Editing a minibinder against a plant phosphatase regulatory subunit

The target is serine/threonine-protein phosphatase 6 regulatory subunit 2-like, from Mesangiospermae, possibly just one domain of it.

Target sequence: MFVVAFFFFFLQVETILDKDSYTLEELLDEDEIIQECKALNNRLINFLREKPQVEQLLRYIVEEADSDAEKKRTIKFPFIACEIFTCEVDIILRTLVDDRELMDLLFSFLEPDRNHSTQLAGYFSKVVICLLMRKTMPFMNYIQVSNLPY

Starting binder: DDDDDDDERRRRRRRRRRSSGWSEIIEEIADILRRYLRSSGSSGSSLPLWLRIIEILLEGAEEGADEDEFTDRLEELLEKLKDVLSDD

Backbone model:
């Protein structure tokens, strides 16, 4: 009984990836998404590493949700996005650190007129620590040449 | 750890009852970054951004959901930065 239930549960990410079309949100909503990232599931990683997905993951962390947004948008997806980055999968971090537009998006969190929750500040901090740890010099180079408008 | 009996301006521990490891580690990280920026000649243009990064790291640390793990991670980061940035 338990083995069958756990086996079926592990197949849910693969079942989503087998569809003709699927969304990032469908994957983020699966309970095993982080476990599959840590296991370096090739199909999942190849989807997540693309710029549109990395961009959306960043937006969950750096942008406040609308006041009427669902709890998935305000609580679950920011948490899962942070967990995906903190898996420290090299090719995902490479997409981020090598793309100036994505790095500018990440650091838009620091814009002076932005409201942010303390929880999102925690998620932002964890992502920055991961980049400093695994992509030290590209990160330092971005900061040195960045001329942020504020 | 002890209350001082005459001056309150000499020490920075009036709000820090606990000798929190992560706050001290963040201060050491900030010091390494400050020295690196001064020696590289770029401190004027990037210093405000680094100060905001440090401010947010301190804010996120106070959420404290898993303080031991966060502290361990910051120690790893400190050692990494010492290795990469503190060359003479």
């Amino acid at each position: 009984m338990f083995v069958v239930a756990f086996f079926f549960f592990f197949l849910q990410v693969e079942t989503i990836l087998d569809k003709d079309s699927y969304t990032l949100e469908e994957l983020l909503d699966e309970d095993e998404i982080i476990q599959e990232c840590k296991a370096l599931n090739n199909r999942l990683i190849n989807f997540l590493r693309e710029k549109p997905q990395v961009e959306q993951l960043l937006r969950y962390i750096v942008e406040e949700a609308d006041s009427d947004a669902e709890k998935k948008r305000t609580i679950k997806f920011p948490f899962i996005a942070c967990e995906i980055f903190t898996c420290e999968v090299d090719i995902i971090l490479r997409t981020l650190v090598d793309d100036r537009e994505l790095m500018d998006l990440l650091f838009s969190f620091l814009e002076p007129d932005r409201n942010h929750s303390t929880q999102l500040a925690g998620y932002f901090s964890k992502v920055v620590i991961c980049l400093l740890m695994r992509k030290t010099m590209p990160f330092m180079n971005y900061i040195q040449v960045s001329n942020l408008p504020y | 750890d002890d209350d001082d009996d005459d001056d309150e301006r000499r020490r920075r521990r009036r709000r820090r009852r606990r000798s929190s490891g992560w706050s001290e580690i963040i201060e050491e990280i900030a010091d390494i970054l400050r020295r690196y920026l001064r020696s590289s000649g770029s401190s004027g243009s990037s210093l405000p951004l680094w100060l905001r990064i440090i401010e947010i790291l301190l804010e996120g640390a106070e959420e404290g959901a898993d303080e031991d793990e966060f502290t361990d991670r910051l120690e790893e980061l400190l050692e990494k930065l010492k290795d990469v940035l503190s060359d003479d």

Every structure and every effect on binding described here comes from computation, not experiment.

Trial 1. Is the E76K, L81Q variant predicted to bind more strongly or weakly than the starting binder, our first incumbent?

Result: Much more weakly. In the binder's third helix, E76 lay against target M133 and L81 grazed target T136. The variant cannot be placed reliably. Reversing a charge or making a greasy position polar might disturb this helix, but the edits cannot be separated.

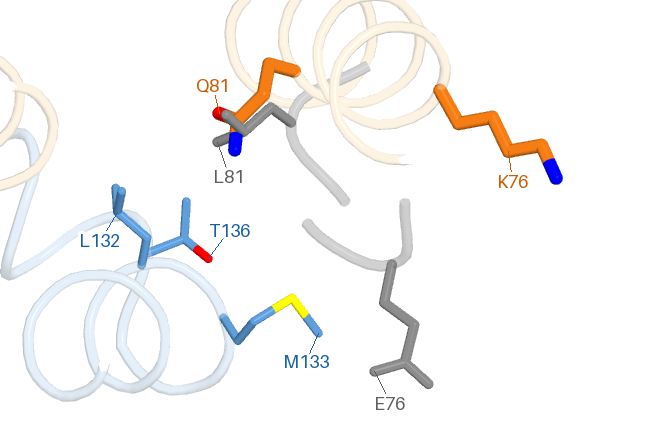
L81Q and E76K, laid onto the earlier pose near target L132, M133 and T136, with old side chains gray, new ones orange and target residues blue. The close-ups each come from a single predicted structure, whose polar contacts are dashed; the text counts only contacts that most of the models share.

Trial 2. Do S46T and R73G compromise predicted binding?

Result: Yes, severely. Position 46, in the second helix, still meets target I143. G73 gives up a salt bridge to target E88, and binder L77 and V84 lose contacts too. Glycine may loosen the third helix.

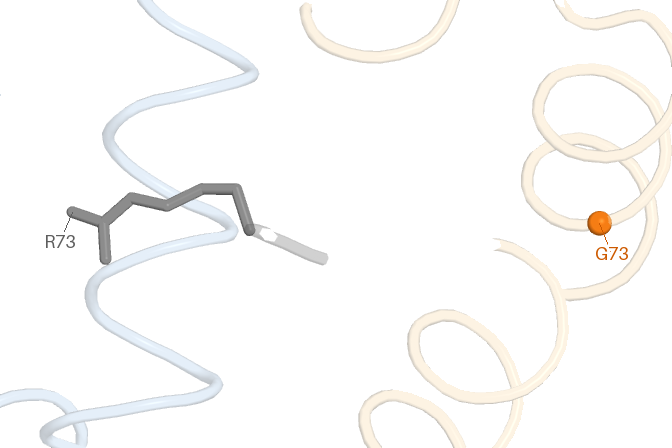
R73G, with the old binder laid onto the new pose and no target residue close enough to draw.

Trial 3. Does the modelled S42A, L85S variant hold the target more tightly or loosely than the incumbent?

Result: Far more loosely. Loop residue A42 leans more fully on target Q144, but S85 abandons target M140 and binder V84 leaves target M137. Losing a hydrophobic side chain at the third helix's end plausibly outweighs the contacts gained.

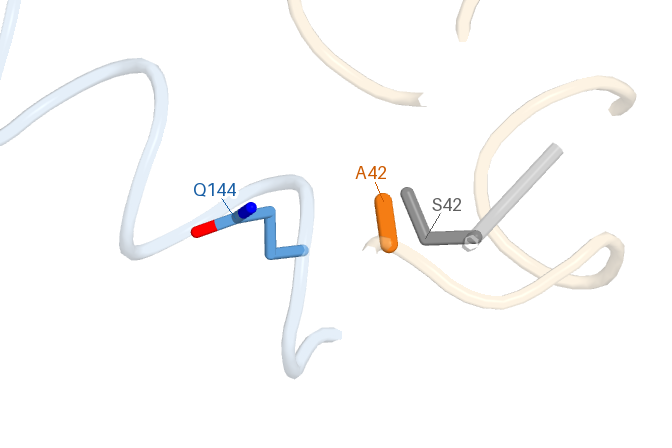
S42A beside target Q144.

Trial 4. Would ordering L49I with R73T be expected to give a better binder?

Result: No, a worse one. I49 keeps target I143 and adds L148. T73 trades the E88 salt bridge for contact with target I129, which binder F70 loses. Both new residues branch near the backbone, which may suit helices poorly.

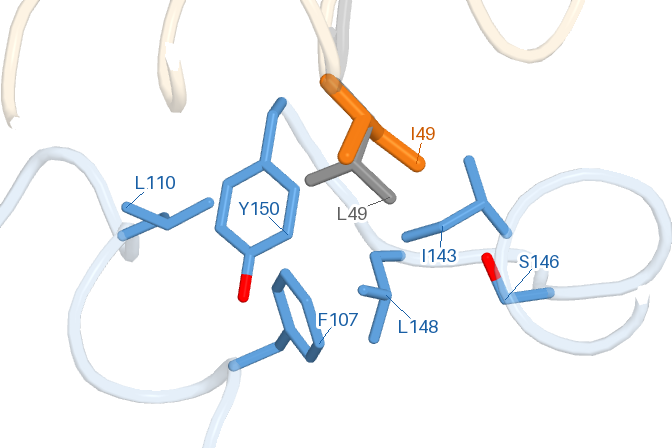
L49I among target F107, L110, I143, L148 and Y150.

Trial 5. Say we engineer in Y36R and L74V. Gain, loss or no real change in predicted binding?

Result: A large loss. The first helix's Y36 rested on target M140, whereas R36 finds no lasting partner, and the shorter V74 only brushes target I129. Binder L85 also leaves M140. Thinner hydrophobic cover is a likely cause.

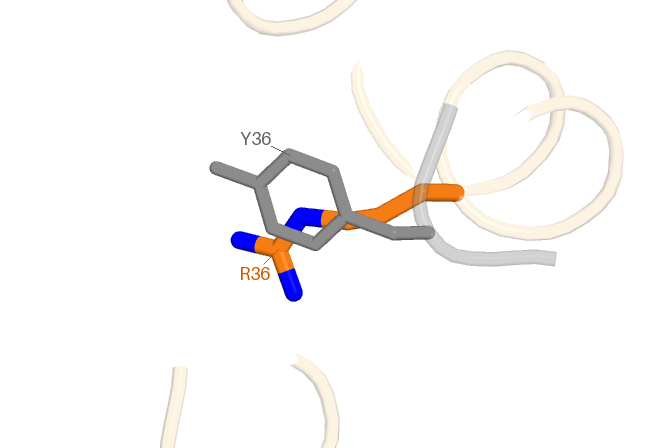
Y36R, with the old binder laid onto the new pose and no target residue close enough to draw.

Trial 6. Is the R52E, E63D variant computed to bind less or more avidly than the incumbent?

Result: Far less avidly, with no dependable placement. Binder R52 lay against target L110 and hydrogen-bonded to its backbone, while E63 touched target T118. Glutamate cannot donate a hydrogen bond as arginine does, making R52E a suspect, though it is not tested alone.

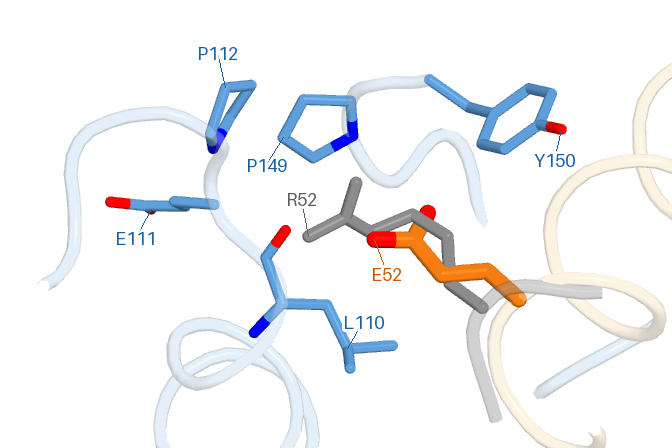
R52E near target L110, E111, P112 and Y150.

Trial 7. Is the S46A, G60T variant a stronger or weaker binder in the prediction?

Result: Stronger, and it becomes the incumbent. Binder G60 only skimmed the target. T60 nestles against target G122 and S125, hydrogen-bonding to S125 and the backbone of A121. A46 lets go of target I143 in this structure. Threonine seems to fill a gap with a suitably polar group, although alanine may also help by favoring the helix.

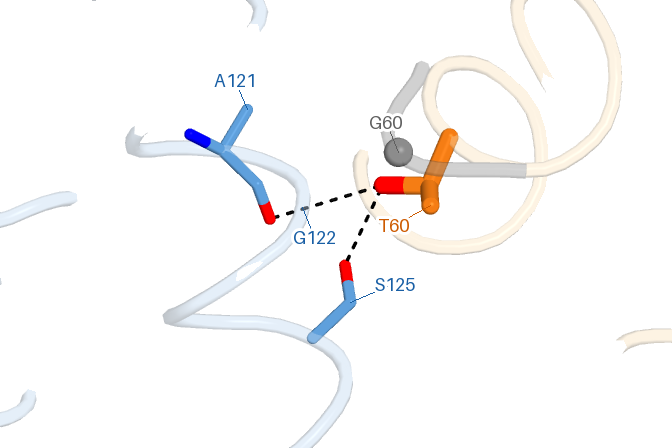
G60T against target A121, G122 and S125.

Trial 8. Do Y36F and E76D compromise modelled binding relative to the new incumbent?

Result: Yes. F36 keeps target M140 and adds M137, while position 76 grazes target M133 before and after. The tyrosine hydroxyl may matter, but these contacts do not explain the decline.

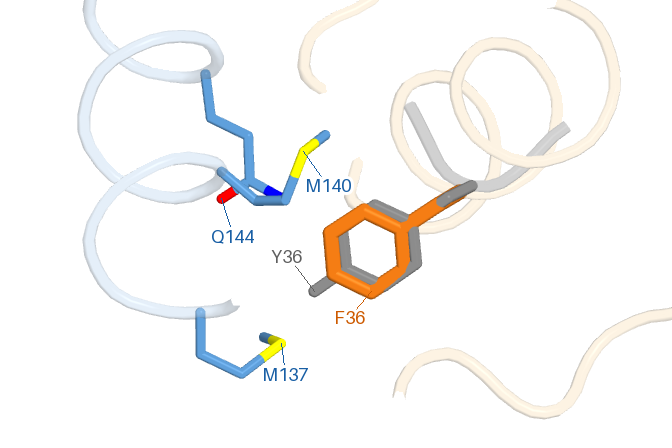
Y36F near target M137, M140 and Q144.

Trial 9. Should we expect the E63N, R73S variant to bind more tightly or loosely?

Result: More tightly, so both edits are kept. N63 still meets target T118. Binder R73 paired with target E88 but also sat near the positive target R134. S73 sheds both interactions and keeps contact with target I129. Hydrogen bonds appear from binder E59 to target H116 and from binder K80 to the M133 backbone. Relief of repulsion may contribute, though it cannot be the whole story, since the glycine and threonine variants also removed that charge.

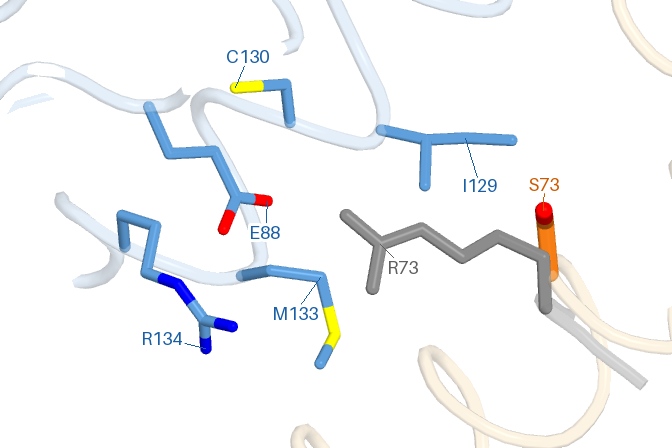
R73S among target E88, I129, M133 and R134.

Trial 10. Would ordering L57F with L85F give a better binder, going by the prediction?

Result: Yes, and the pair joins the incumbent. F57 retains target S125 and I129 and also reaches V128. Position 85 shifts from target M140 to T136 and M137. Binder L37 gains target M140 and I143 as W50 withdraws from them. The larger rings probably fit this hydrophobic face well, though neither can take sole credit.

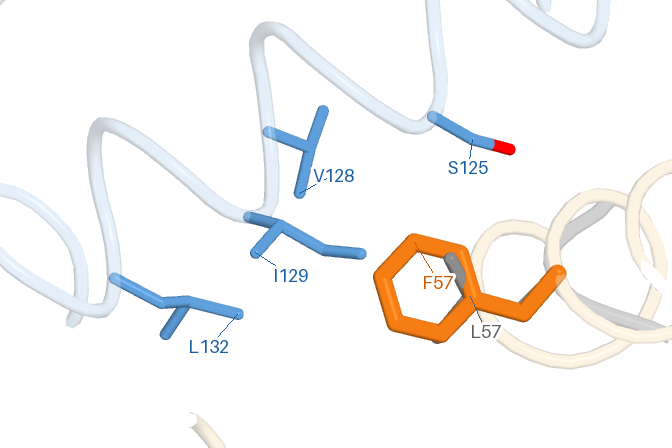
L57F against target S125, V128, I129 and L132.

Trial 11. Say we introduce S42L and S73F. Is the computed effect a gain, a loss or no real change?

Result: A large loss, leaving the binding position uncertain. Binder S42 sat against target Q144, and S73 lightly touched target I129. Bulky hydrophobic replacements may crowd either site or alter the loop.

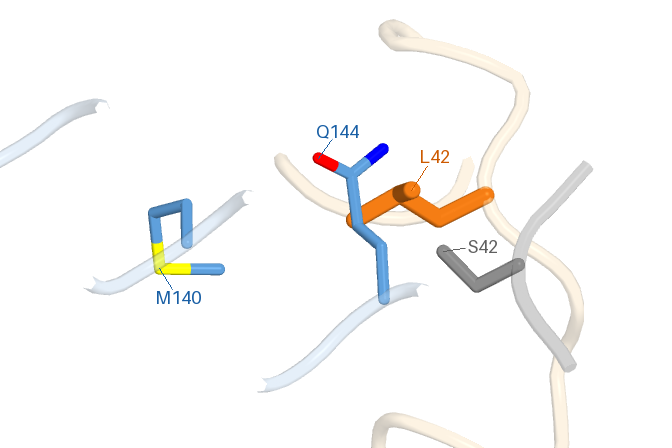
S42L, laid onto the earlier pose near target M140 and Q144.

Trial 12. Is the D5T, I56V variant predicted to bind less or more avidly?

Result: About equally, so the incumbent stays. Binder position 5 has no lasting target contact either way. V56 keeps target A121 and F124 but loses F109 and L110, and binder E59 loses its hydrogen bond to target H116. A slightly smaller hydrophobic residue appears tolerable here.

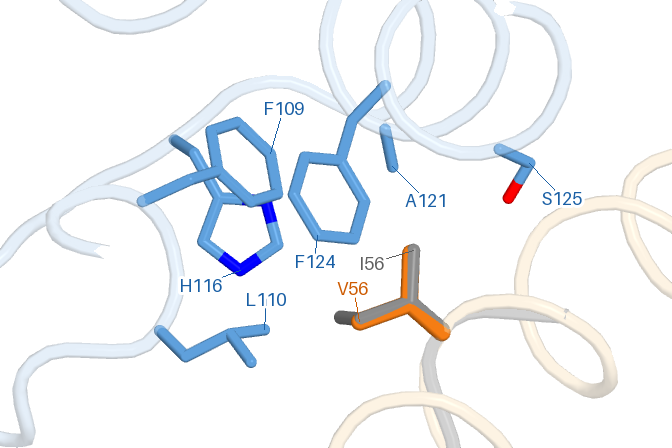
I56V among target F109, L110, A121 and F124.

Trial 13. Is the E28R, I53V variant modelled as a stronger or weaker binder?

Result: Much weaker, with no trustworthy arrangement of the complex. Binder I53 pressed against target F107, while E28 had no regular target partner. Valine might leave a cavity, or the charge reversal might unsettle the binder itself.

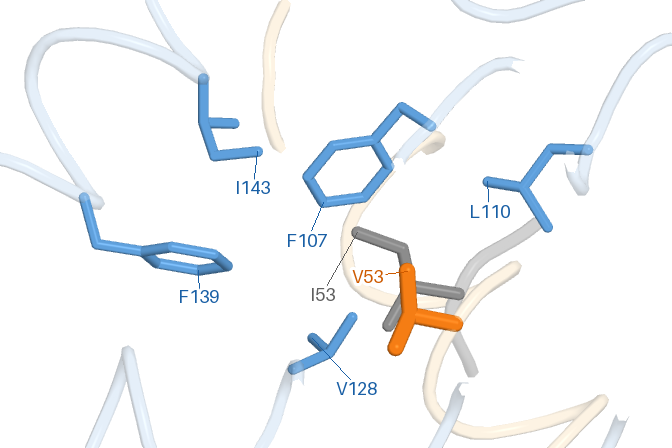
I53V near target F107, L110, V128, F139 and I143.

Trial 14. Do L33Y and S45L compromise expected binding?

Result: Yes. Y33 adds target I143 to its M140 contact, and position 45 stays against target N147. However, binder L37 loses M140 and I143, and binder S42 loses target Q144. The tyrosine may simply displace a useful neighbor.

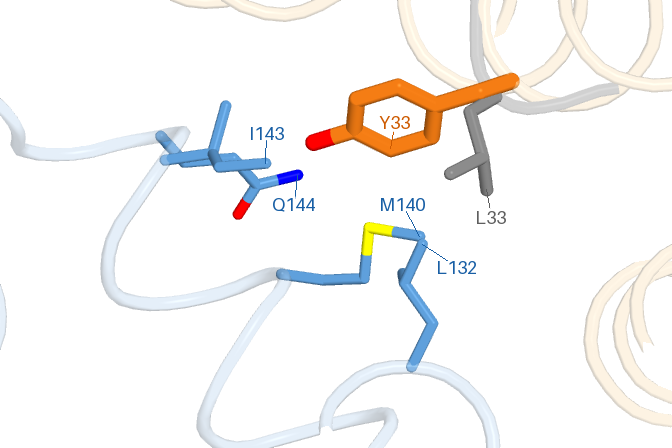
L33Y near target L132, M140, I143 and Q144.

Trial 15. Does the I56V, L81R variant bind more tightly or loosely in the prediction?

Result: Far more loosely, and it cannot be positioned with confidence. Because I56V was tolerated in trial 12, suspicion falls on L81R. Binder L81 only grazes target T136, yet both variants making it polar fail badly, suggesting that it supports the binder's own core.

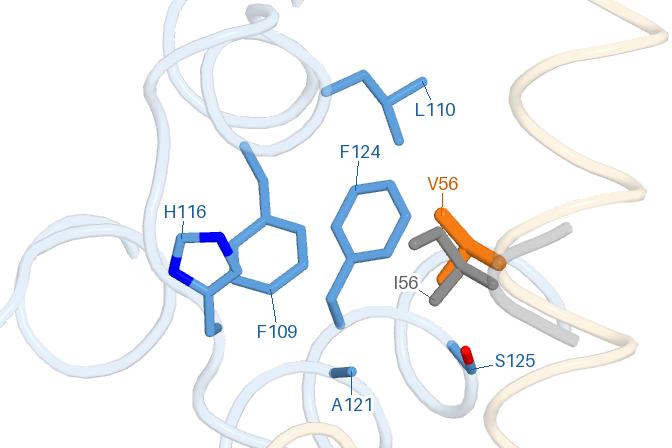
I56V among target F109, L110, A121 and F124.

Trial 16. Would ordering S23Y with E76D give a better predicted binder?

Result: No, an equivalent one, and neither edit is kept. Binder position 23 remains without a lasting target contact, and D76 brushes target M133 as E76 did. This hints that Y36F caused the decline in trial 8, though the incumbent has since changed.

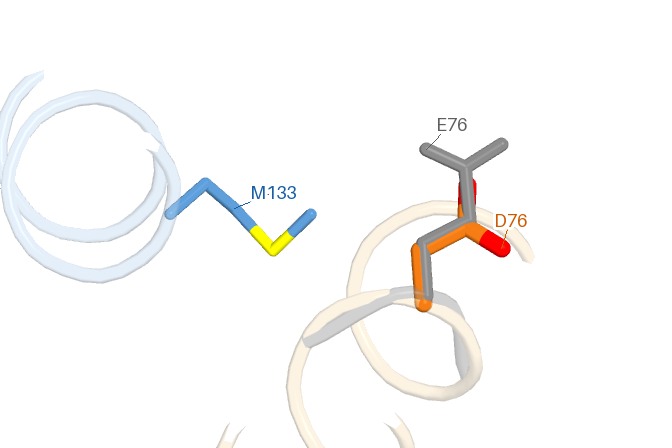
E76D beside target M133.

The best design is the incumbent from trial 10, carrying S46A, L57F, T60 from G60T, E63N, R73S and L85F. Its modelled interface is confident, and its predicted binding is far better than the start's.

Final binder: DDDDDDDERRRRRRRRRRSSGWSEIIEEIADILRRYLRSSGSSGSALPLWLRIIEIFLETAENGADEDEFTDSLEELLEKLKDVFSDD

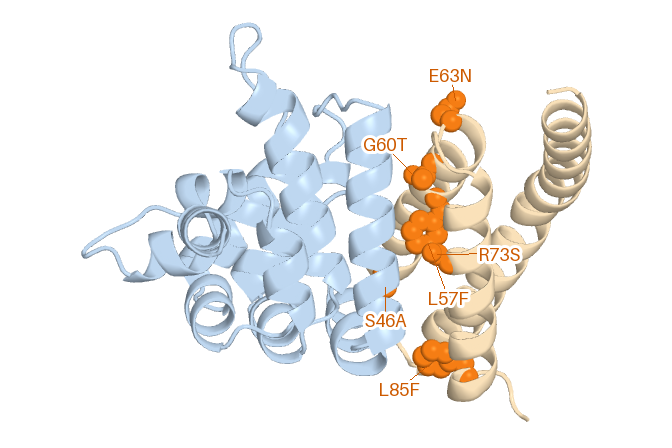
The final complex, with the target pale blue, the binder pale orange and side chains that differ from the start as orange spheres.

For this target, the predictions favor broad hydrophobic coverage. Binder I53 and I56 cover target F107, F109, L110 and F124. Binder F57, F70 and L77 surround target I129, with F85 on target T136 and M137. Binder L33, Y36, L37 and L49 cover the patch formed by target M140 and I143.

They also favor well-placed polar side chains on the binder: threonine at 60 for target A121 and S125, arginine at 52 for the target L110 backbone, and serines at 40 and 43 near target Q144. The best design pairs a neutral N63 with a small S73.

The predictions argue against polar replacements at binder 81 and 85, arginine at 36, an acid at 52, glycine at 73 and added bulk at 33 or 42. Since every edit came with a partner, these position-by-position preferences remain inferences.